# Editing a nanobody against integrin alpha-X

This site on the target, integrin alpha-X, posed a mixed chemical problem. Acidic side chains lay beside aromatic and aliphatic ones on its helices, while the neighboring strand and loops combined hydrophobic groups with lysines and an arginine. A binder had to cover the nonpolar surface while leaving nearby charges either paired or in water.

The target sequence: MKKINFFPRTKSEAMEIANEYIASKDGLAYDMDMSVDEAKANAKIVCKNLTLTVTCDGESPLKLYYKYED

The starting nanobody (VHH): EVQLVESGGGLVQPGGSLRLSCTTSTSISEFNEIGWYRQAPGKQRELVASIIGGRFTRYADSMKGRFTISRDNARNTVFLEMNNLTTEDTAVYYCNATGTDEDGTRLDYWGQGTQVTVSS

In silico complex, binder last:
Amino acid sequence: MKKINFFPRTKSEAMEIANEYIASKDGLAYDMDMSVDEAKANAKIVCKNLTLTVTCDGESPLKLYYKYED
Amino acid sequence: EVQLVESGGGLVQPGGSLRLSCTTSTSISEFNEIGWYRQAPGKQRELVASIIGGRFTRYADSMKGRFTISRDNARNTVFLEMNNLTTEDTAVYYCNATGTDEDGTRLDYWGQGTQVTVSS
């Protein structure tokens, strides 16, 4: 199957998703096995090269791609 | 390479239900995001539902709690349960999986799609 590279997502949409992920008990907190309050306090968002990275305590549990700078 | 194969589409009456399956050739736990998009004729491809990280799920607002995404890691399969379907749900449904290899290269895989037709 030929790979088709479609990402309809803007940077602003990726940021929105990342913020929801950080705030959710099923998101960063679940992936890092910590409380939601701890996850929010330690999360950082870095956007570079059309990639949004969520980091926490030296780990990078989530990377989101976006296609457009806005 | 990685292959995604959708199944479960078909013709259904309004109010009906379908369950779509997307089987991957590699472990689904290795992707940052895996989920479903759809495209109706003449429209842009839009998000239906996705699983981000281990457990976080997102749904498009237009689904109104009618759709449920889930996964079975042992079978490398992601499911979309669709209930209370309307003609507006008629579209080709695509499975998508994204991730990053160890060099930081973006990985983005799509299936060929499965047709869902809601008609009385």

All structures and changes in binding described here were computed, and none was measured. A script chose the edits, making each mutant from the best design so far, the incumbent. Numbering runs sequentially along each chain, and residues belong to the nanobody unless marked as the target's.

## 1. D108T

D108, in CDR3, rested against target F7. Replacing it with threonine sent computed binding down sharply, and the mutant could not be placed reliably on the target. The lost charge or the new branch near the backbone may have been responsible. The starting design remained the incumbent.

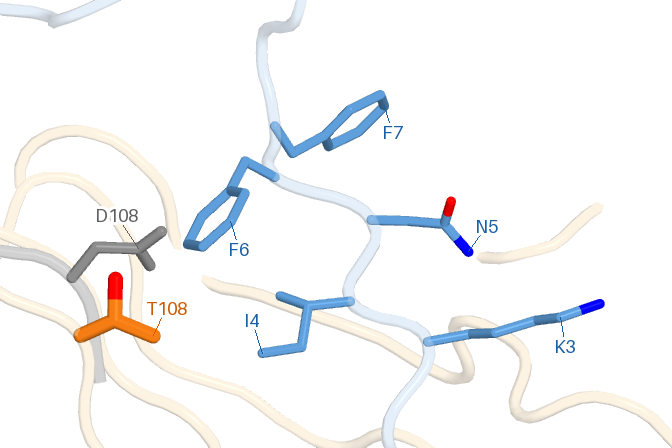
D108T beside target I4, F6 and F7, with the old side chain in gray, the new one in orange and target residues in blue. The close-ups each come from a single predicted structure, whose polar contacts are dashed; the discussion ignores those that don't recur across predictions.

## 2. N32L and L107F

N32 in CDR1 hydrogen-bonded to the backbone of target K63, while L107 in CDR3 only grazed target Y65. Together, these edits were predicted to impair binding severely, and no dependable complex emerged. A leucine side chain cannot make that hydrogen bond, but the bulkier phenylalanine could also have contributed.

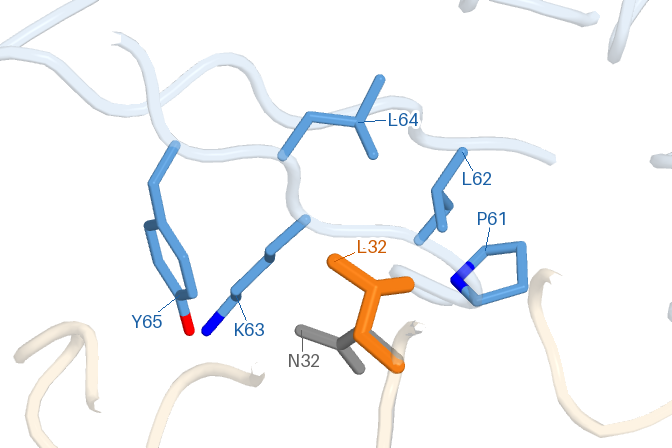
N32L laid onto the earlier design's pose, near target P61 through Y65.

## 3. E33N

This edit put a shorter, neutral amide in place of E33, the CDR1 glutamate that formed a salt bridge with target R9. Computed binding fell a long way. N33 only brushed target F7, L64 and Y65, and the nanobody shifted. Its framework gained contacts with target I4 and F7, but CDR2 lost its hydrogen bond to target D31 and its salt bridge to target D26. The original charge pair probably helped hold the whole interface in register.

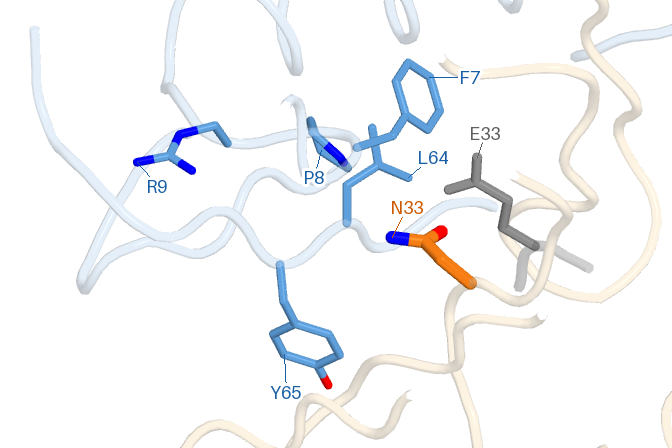
E33N with target F7, R9, L64 and Y65.

## 4. F56Y and T98I

F56 in CDR2 sat among target E20, Y21, S24 and G27, its backbone hydrogen-bonded to that of target D26. T98 in CDR3 lay against target F7. The double edit brought a large drop in predicted binding and left the binding geometry uncertain. One edit added a hydroxyl and the other removed one, and this mutant could not separate their effects.

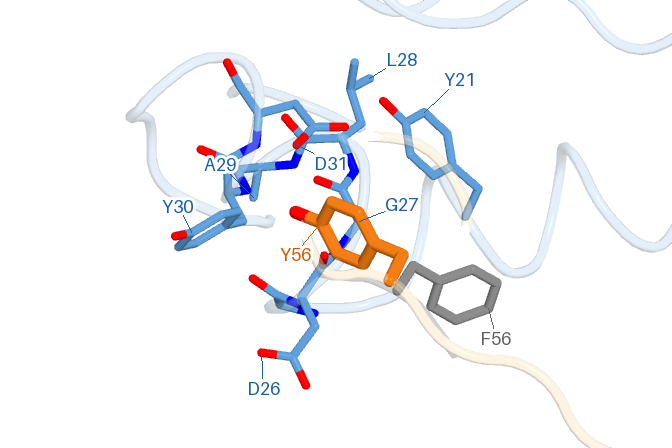
F56Y superimposed on the earlier design's pose, with target Y21, D26, G27 and Y30.

## 5. R58K

R58 in CDR2 leaned on target I17 and formed a salt bridge with target E20, both helical residues. With lysine there, computed binding went up, and the mutant became the incumbent.

K58 kept both interactions. Elsewhere, framework Y37 gained packing against target F7 and P8, as did I52 against target Y21, while T100 lost its packing against target Y65 and R106 against target F7. The slimmer cation may have let the nanobody settle differently while still pairing with the acidic helix, though the local contacts did not explain the gain.

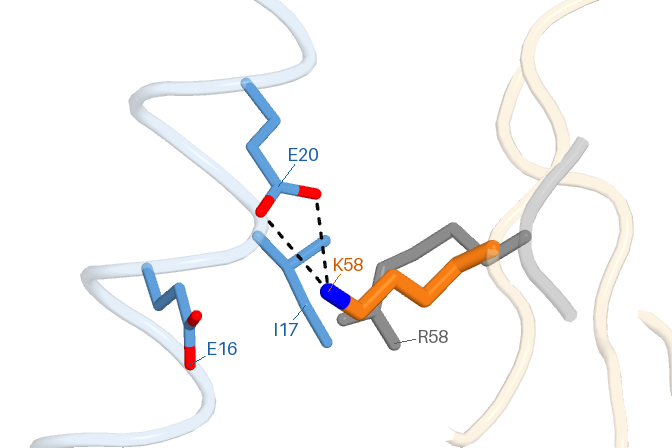
R58K beside target E16, I17 and E20.

## 6. N32D

In the new incumbent, N32 made only glancing contact with target P61, L62 and K63. Aspartate, similar in shape but negatively charged, was predicted to impair binding greatly. No trustworthy arrangement of the complex was found, and such light contacts offered little explanation for so large a loss.

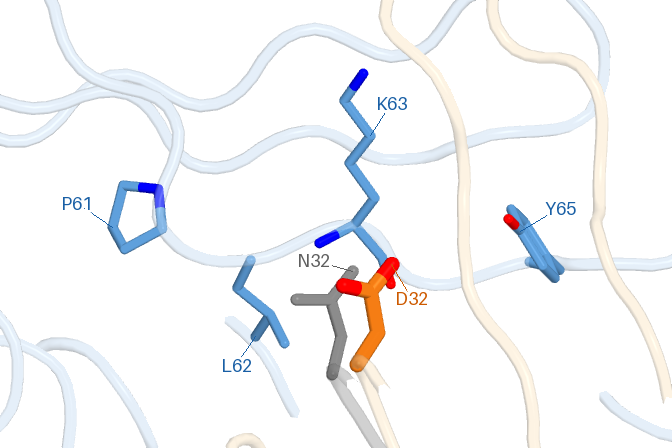
N32D laid onto the earlier design's pose, near target P61, L62 and K63.

## 7. N32D and G54R

The same edit at the fringe of target P61, L62 and K63 was now paired with arginine in place of G54, a CDR2 residue whose backbone hydrogen-bonded to target D31. The pair was predicted to improve binding, and both edits joined R58K in the incumbent.

D32 remained peripheral. R54 preserved the backbone hydrogen bond and laid its side chain against target Y30 and D31. Since N32D alone had lowered computed binding, the comparison pointed to G54R as the helpful edit. A long cation plausibly suited this aromatic and acidic patch, although G54R was never tried without N32D.

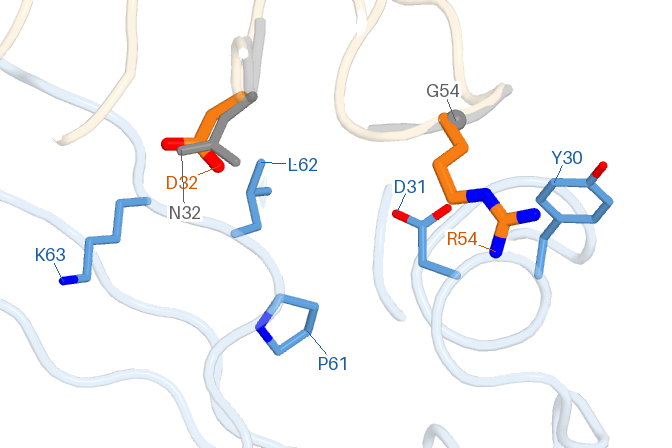
G54R and N32D with target Y30, D31, P61, L62 and K63.

## 8. F56I

Isoleucine replaced the ring that nestled among target E20, Y21, S24 and G27. Computed binding dropped steeply, with no reliable placement of the nanobody. Hydrophobicity alone was apparently insufficient, perhaps because a short, branched side chain could not fill the space as a flat ring did.

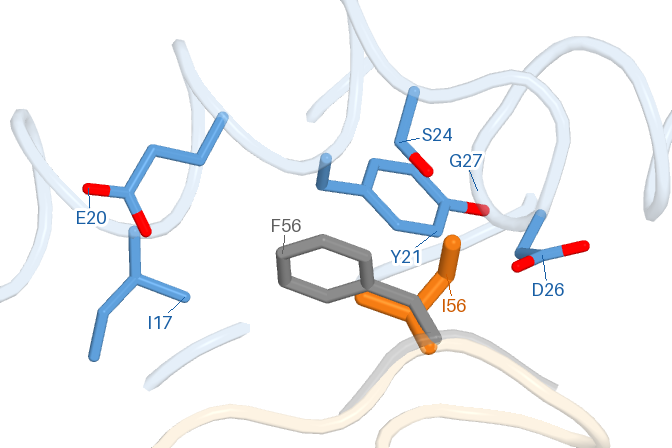
F56I overlaid on the earlier design's pose, among target E20, Y21, S24 and G27.

## 9. F56Y and G99S

Tyrosine again replaced F56 beside target Y21 and S24, this time with serine at G99, whose backbone hydrogen-bonded to target Y65. Predicted binding was far weaker, and the model of the complex was uncertain. The hydroxyl may have crowded the ring's niche, or CDR3 may have needed glycine's backbone freedom, but neither edit was isolated.

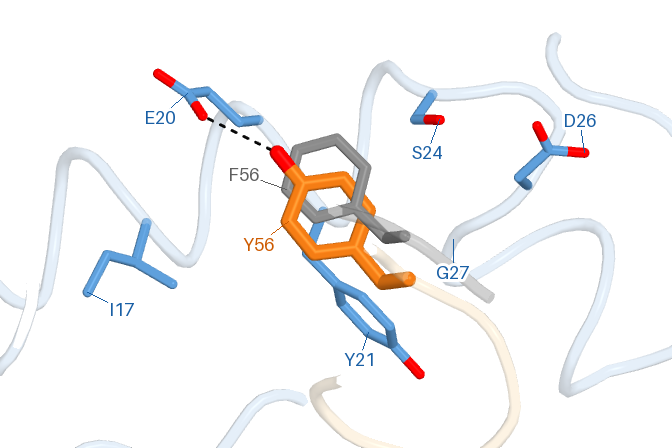
F56Y with target E20, Y21, S24 and D26.

## 10. R106G

This edit removed the side chain of R106 in CDR3, which lay against target Y65. Computed binding went down, though less drastically than in the earlier losses. G106 scarcely reached target I4 and Y65. D32 gained packing and a hydrogen bond at target K63, but I52 lost its packing against target Y21, and F56 against target G27. The arginine probably both covered the tyrosine and restrained the loop.

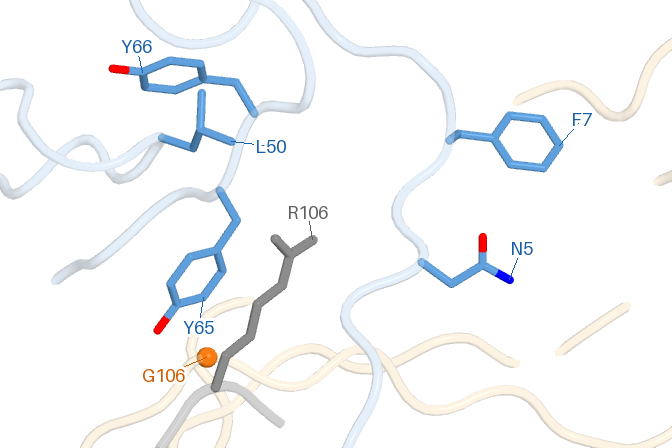
R106G near target F7, L50, Y65 and Y66.

## 11. I52F and G53N

I52 contacted target Y21 and L62, and its neighbor G53 lightly touched target D31 and L62. Enlarging both was predicted to impair binding heavily, leaving no credible bound structure. Overcrowding of CDR2 seemed a reasonable explanation, though either edit could have caused it.

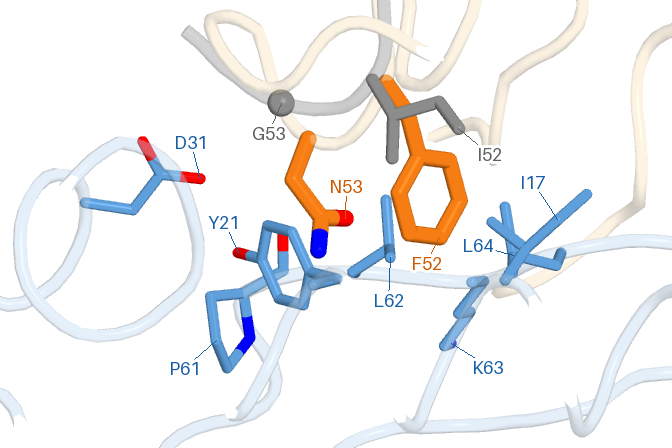
I52F and G53N laid onto the earlier design's pose, with target Y21, D31 and L62.

## 12. T98I

In the incumbent, T98 touched both target F7 and Y65. Exchanging its hydroxyl for an ethyl group drove computed binding far down. I98 kept only the contact with target Y65. E33 gained packing against target L64, but R45, I52 and F56 lost theirs against target P8, Y21 and G27, respectively. Despite the aromatic surroundings, the extra bulk seemed to disturb the fit, so this edit might also have accounted for the loss in mutant 4.

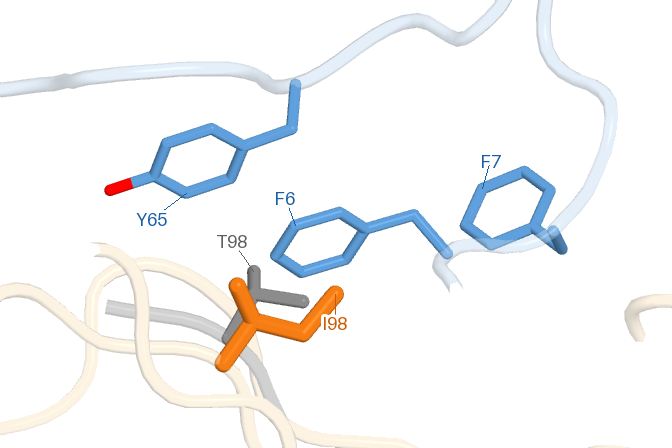
T98I beside target F6, F7 and Y65.

## 13. D32S and T98D

Serine replaced D32 at the edge of target P61, L62 and K63, and aspartate replaced T98 against target F7 and Y65. The result was a large fall in computed binding.

Locally, the new contacts looked attractive. S32 lay against target K63 and hydrogen-bonded to its backbone, while D98 kept target Y65 and formed a salt bridge with target R9. However, position 98 lost target F7, Y37 and R45 lost target P8, and I52 lost target Y21. The polar gains apparently did not repay the lost packing, though the blame could not be assigned to one edit.

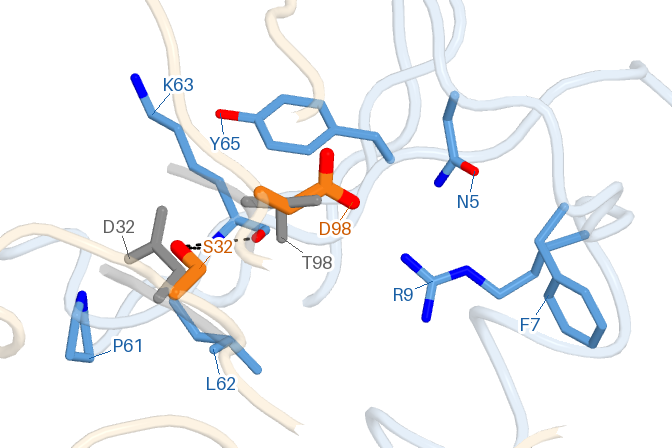
T98D and D32S with target F7, R9, K63 and Y65.

## 14. R55W

R55 in CDR2 lay along target D26 and Y30, forming a salt bridge with the aspartate. Tryptophan was predicted to impair binding severely. The nanobody adopted a different orientation, with W55 against target I4, I17, E20, Y21 and L62 and hydrogen-bonded to the backbone of target I17. The arginine's charge pair had probably helped anchor the original arrangement.

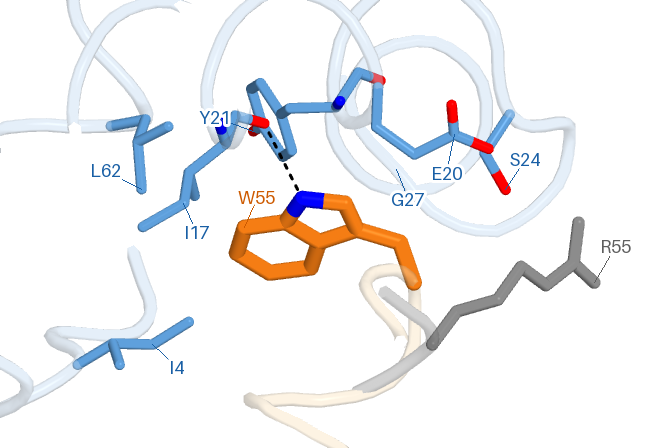
R55W with the old binder laid onto the new pose, near target I4, I17, E20, Y21 and L62.

## 15. F56H

Histidine put a smaller, more polar ring into the niche that F56 occupied among target E20, Y21, S24 and G27. Computed binding went down greatly, and no well-defined complex resulted. Taken with F56I, this suggested that the site favored a side chain both flat and nonpolar.

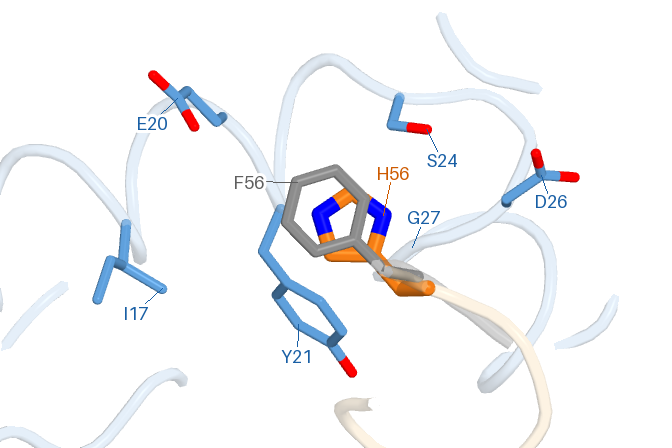
F56H superimposed on the earlier design's pose, among target E20, Y21, S24 and G27.

## 16. D32G and D108E

D32 skimmed target P61, L62 and K63, and D108 rested on target F7. With the first side chain removed and the second lengthened, predicted binding fell sharply. G32 only grazed target L62, while E108 moved onto target F6 and hydrogen-bonded to its backbone. W110 gained target I4, but Y37 and R45 lost target P8, and I52 lost target Y21. Either edit may have unsettled this wider packing.

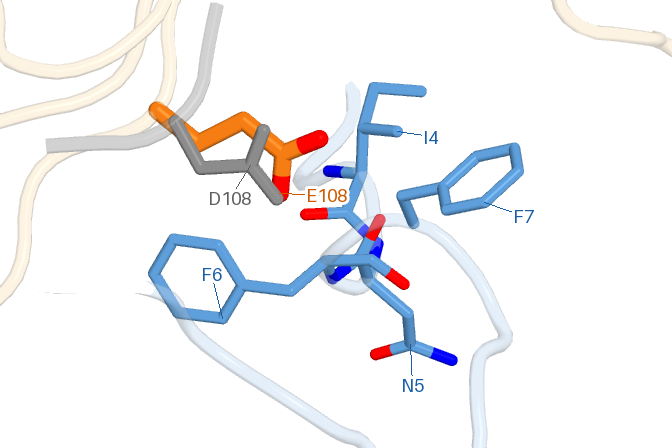
D108E beside target I4, N5, F6 and F7.

## What the target wants from a binder

The best design overall was mutant 7, which carried N32D, G54R and R58K. Its computed binding was far better than the starting design's, and its interface was modelled with confidence.

Its sequence: EVQLVESGGGLVQPGGSLRLSCTTSTSISEFDEIGWYRQAPGKQRELVASIIGRRFTKYADSMKGRFTISRDNARNTVFLEMNNLTTEDTAVYYCNATGTDEDGTRLDYWGQGTQVTVSS

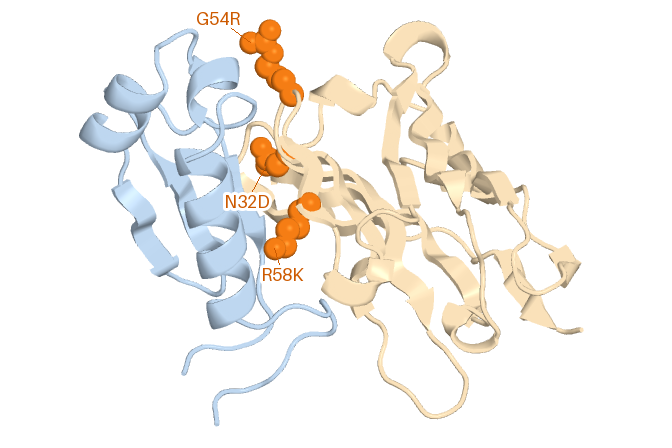
The whole final complex, with the target in pale blue, the binder in pale orange and the side chains changed from the start as orange spheres.

The predictions favored a CDR2 that combined snug hydrophobic packing with long, positive side chains. Phenylalanine at 56 fitted among target E20, Y21, S24 and G27, and isoleucine at 52 spanned target Y21 and L62. Around them, R54 covered target Y30 and D31, R55 paired with target D26, and K58 paired with target E16 and E20.

Elsewhere, the preferred model had an acid at 33 facing target R9, a compact threonine at 98 against target F7 and Y65, and a long side chain at 106 on that tyrosine, to which G99 and T100 also hydrogen-bonded. N96, D108 and W110 lay against target F7, and framework Y37, R45 and W110 against target P8.

The predictions argued against neutralizing 33 or 55, putting isoleucine or histidine at 56, enlarging 98, stripping 106 to glycine or placing threonine at 108. Position 32 made little contact, yet was not safe to edit freely. A new hydrogen bond or salt bridge did not raise computed binding when packing against target P8 and Y21 was lost along with it.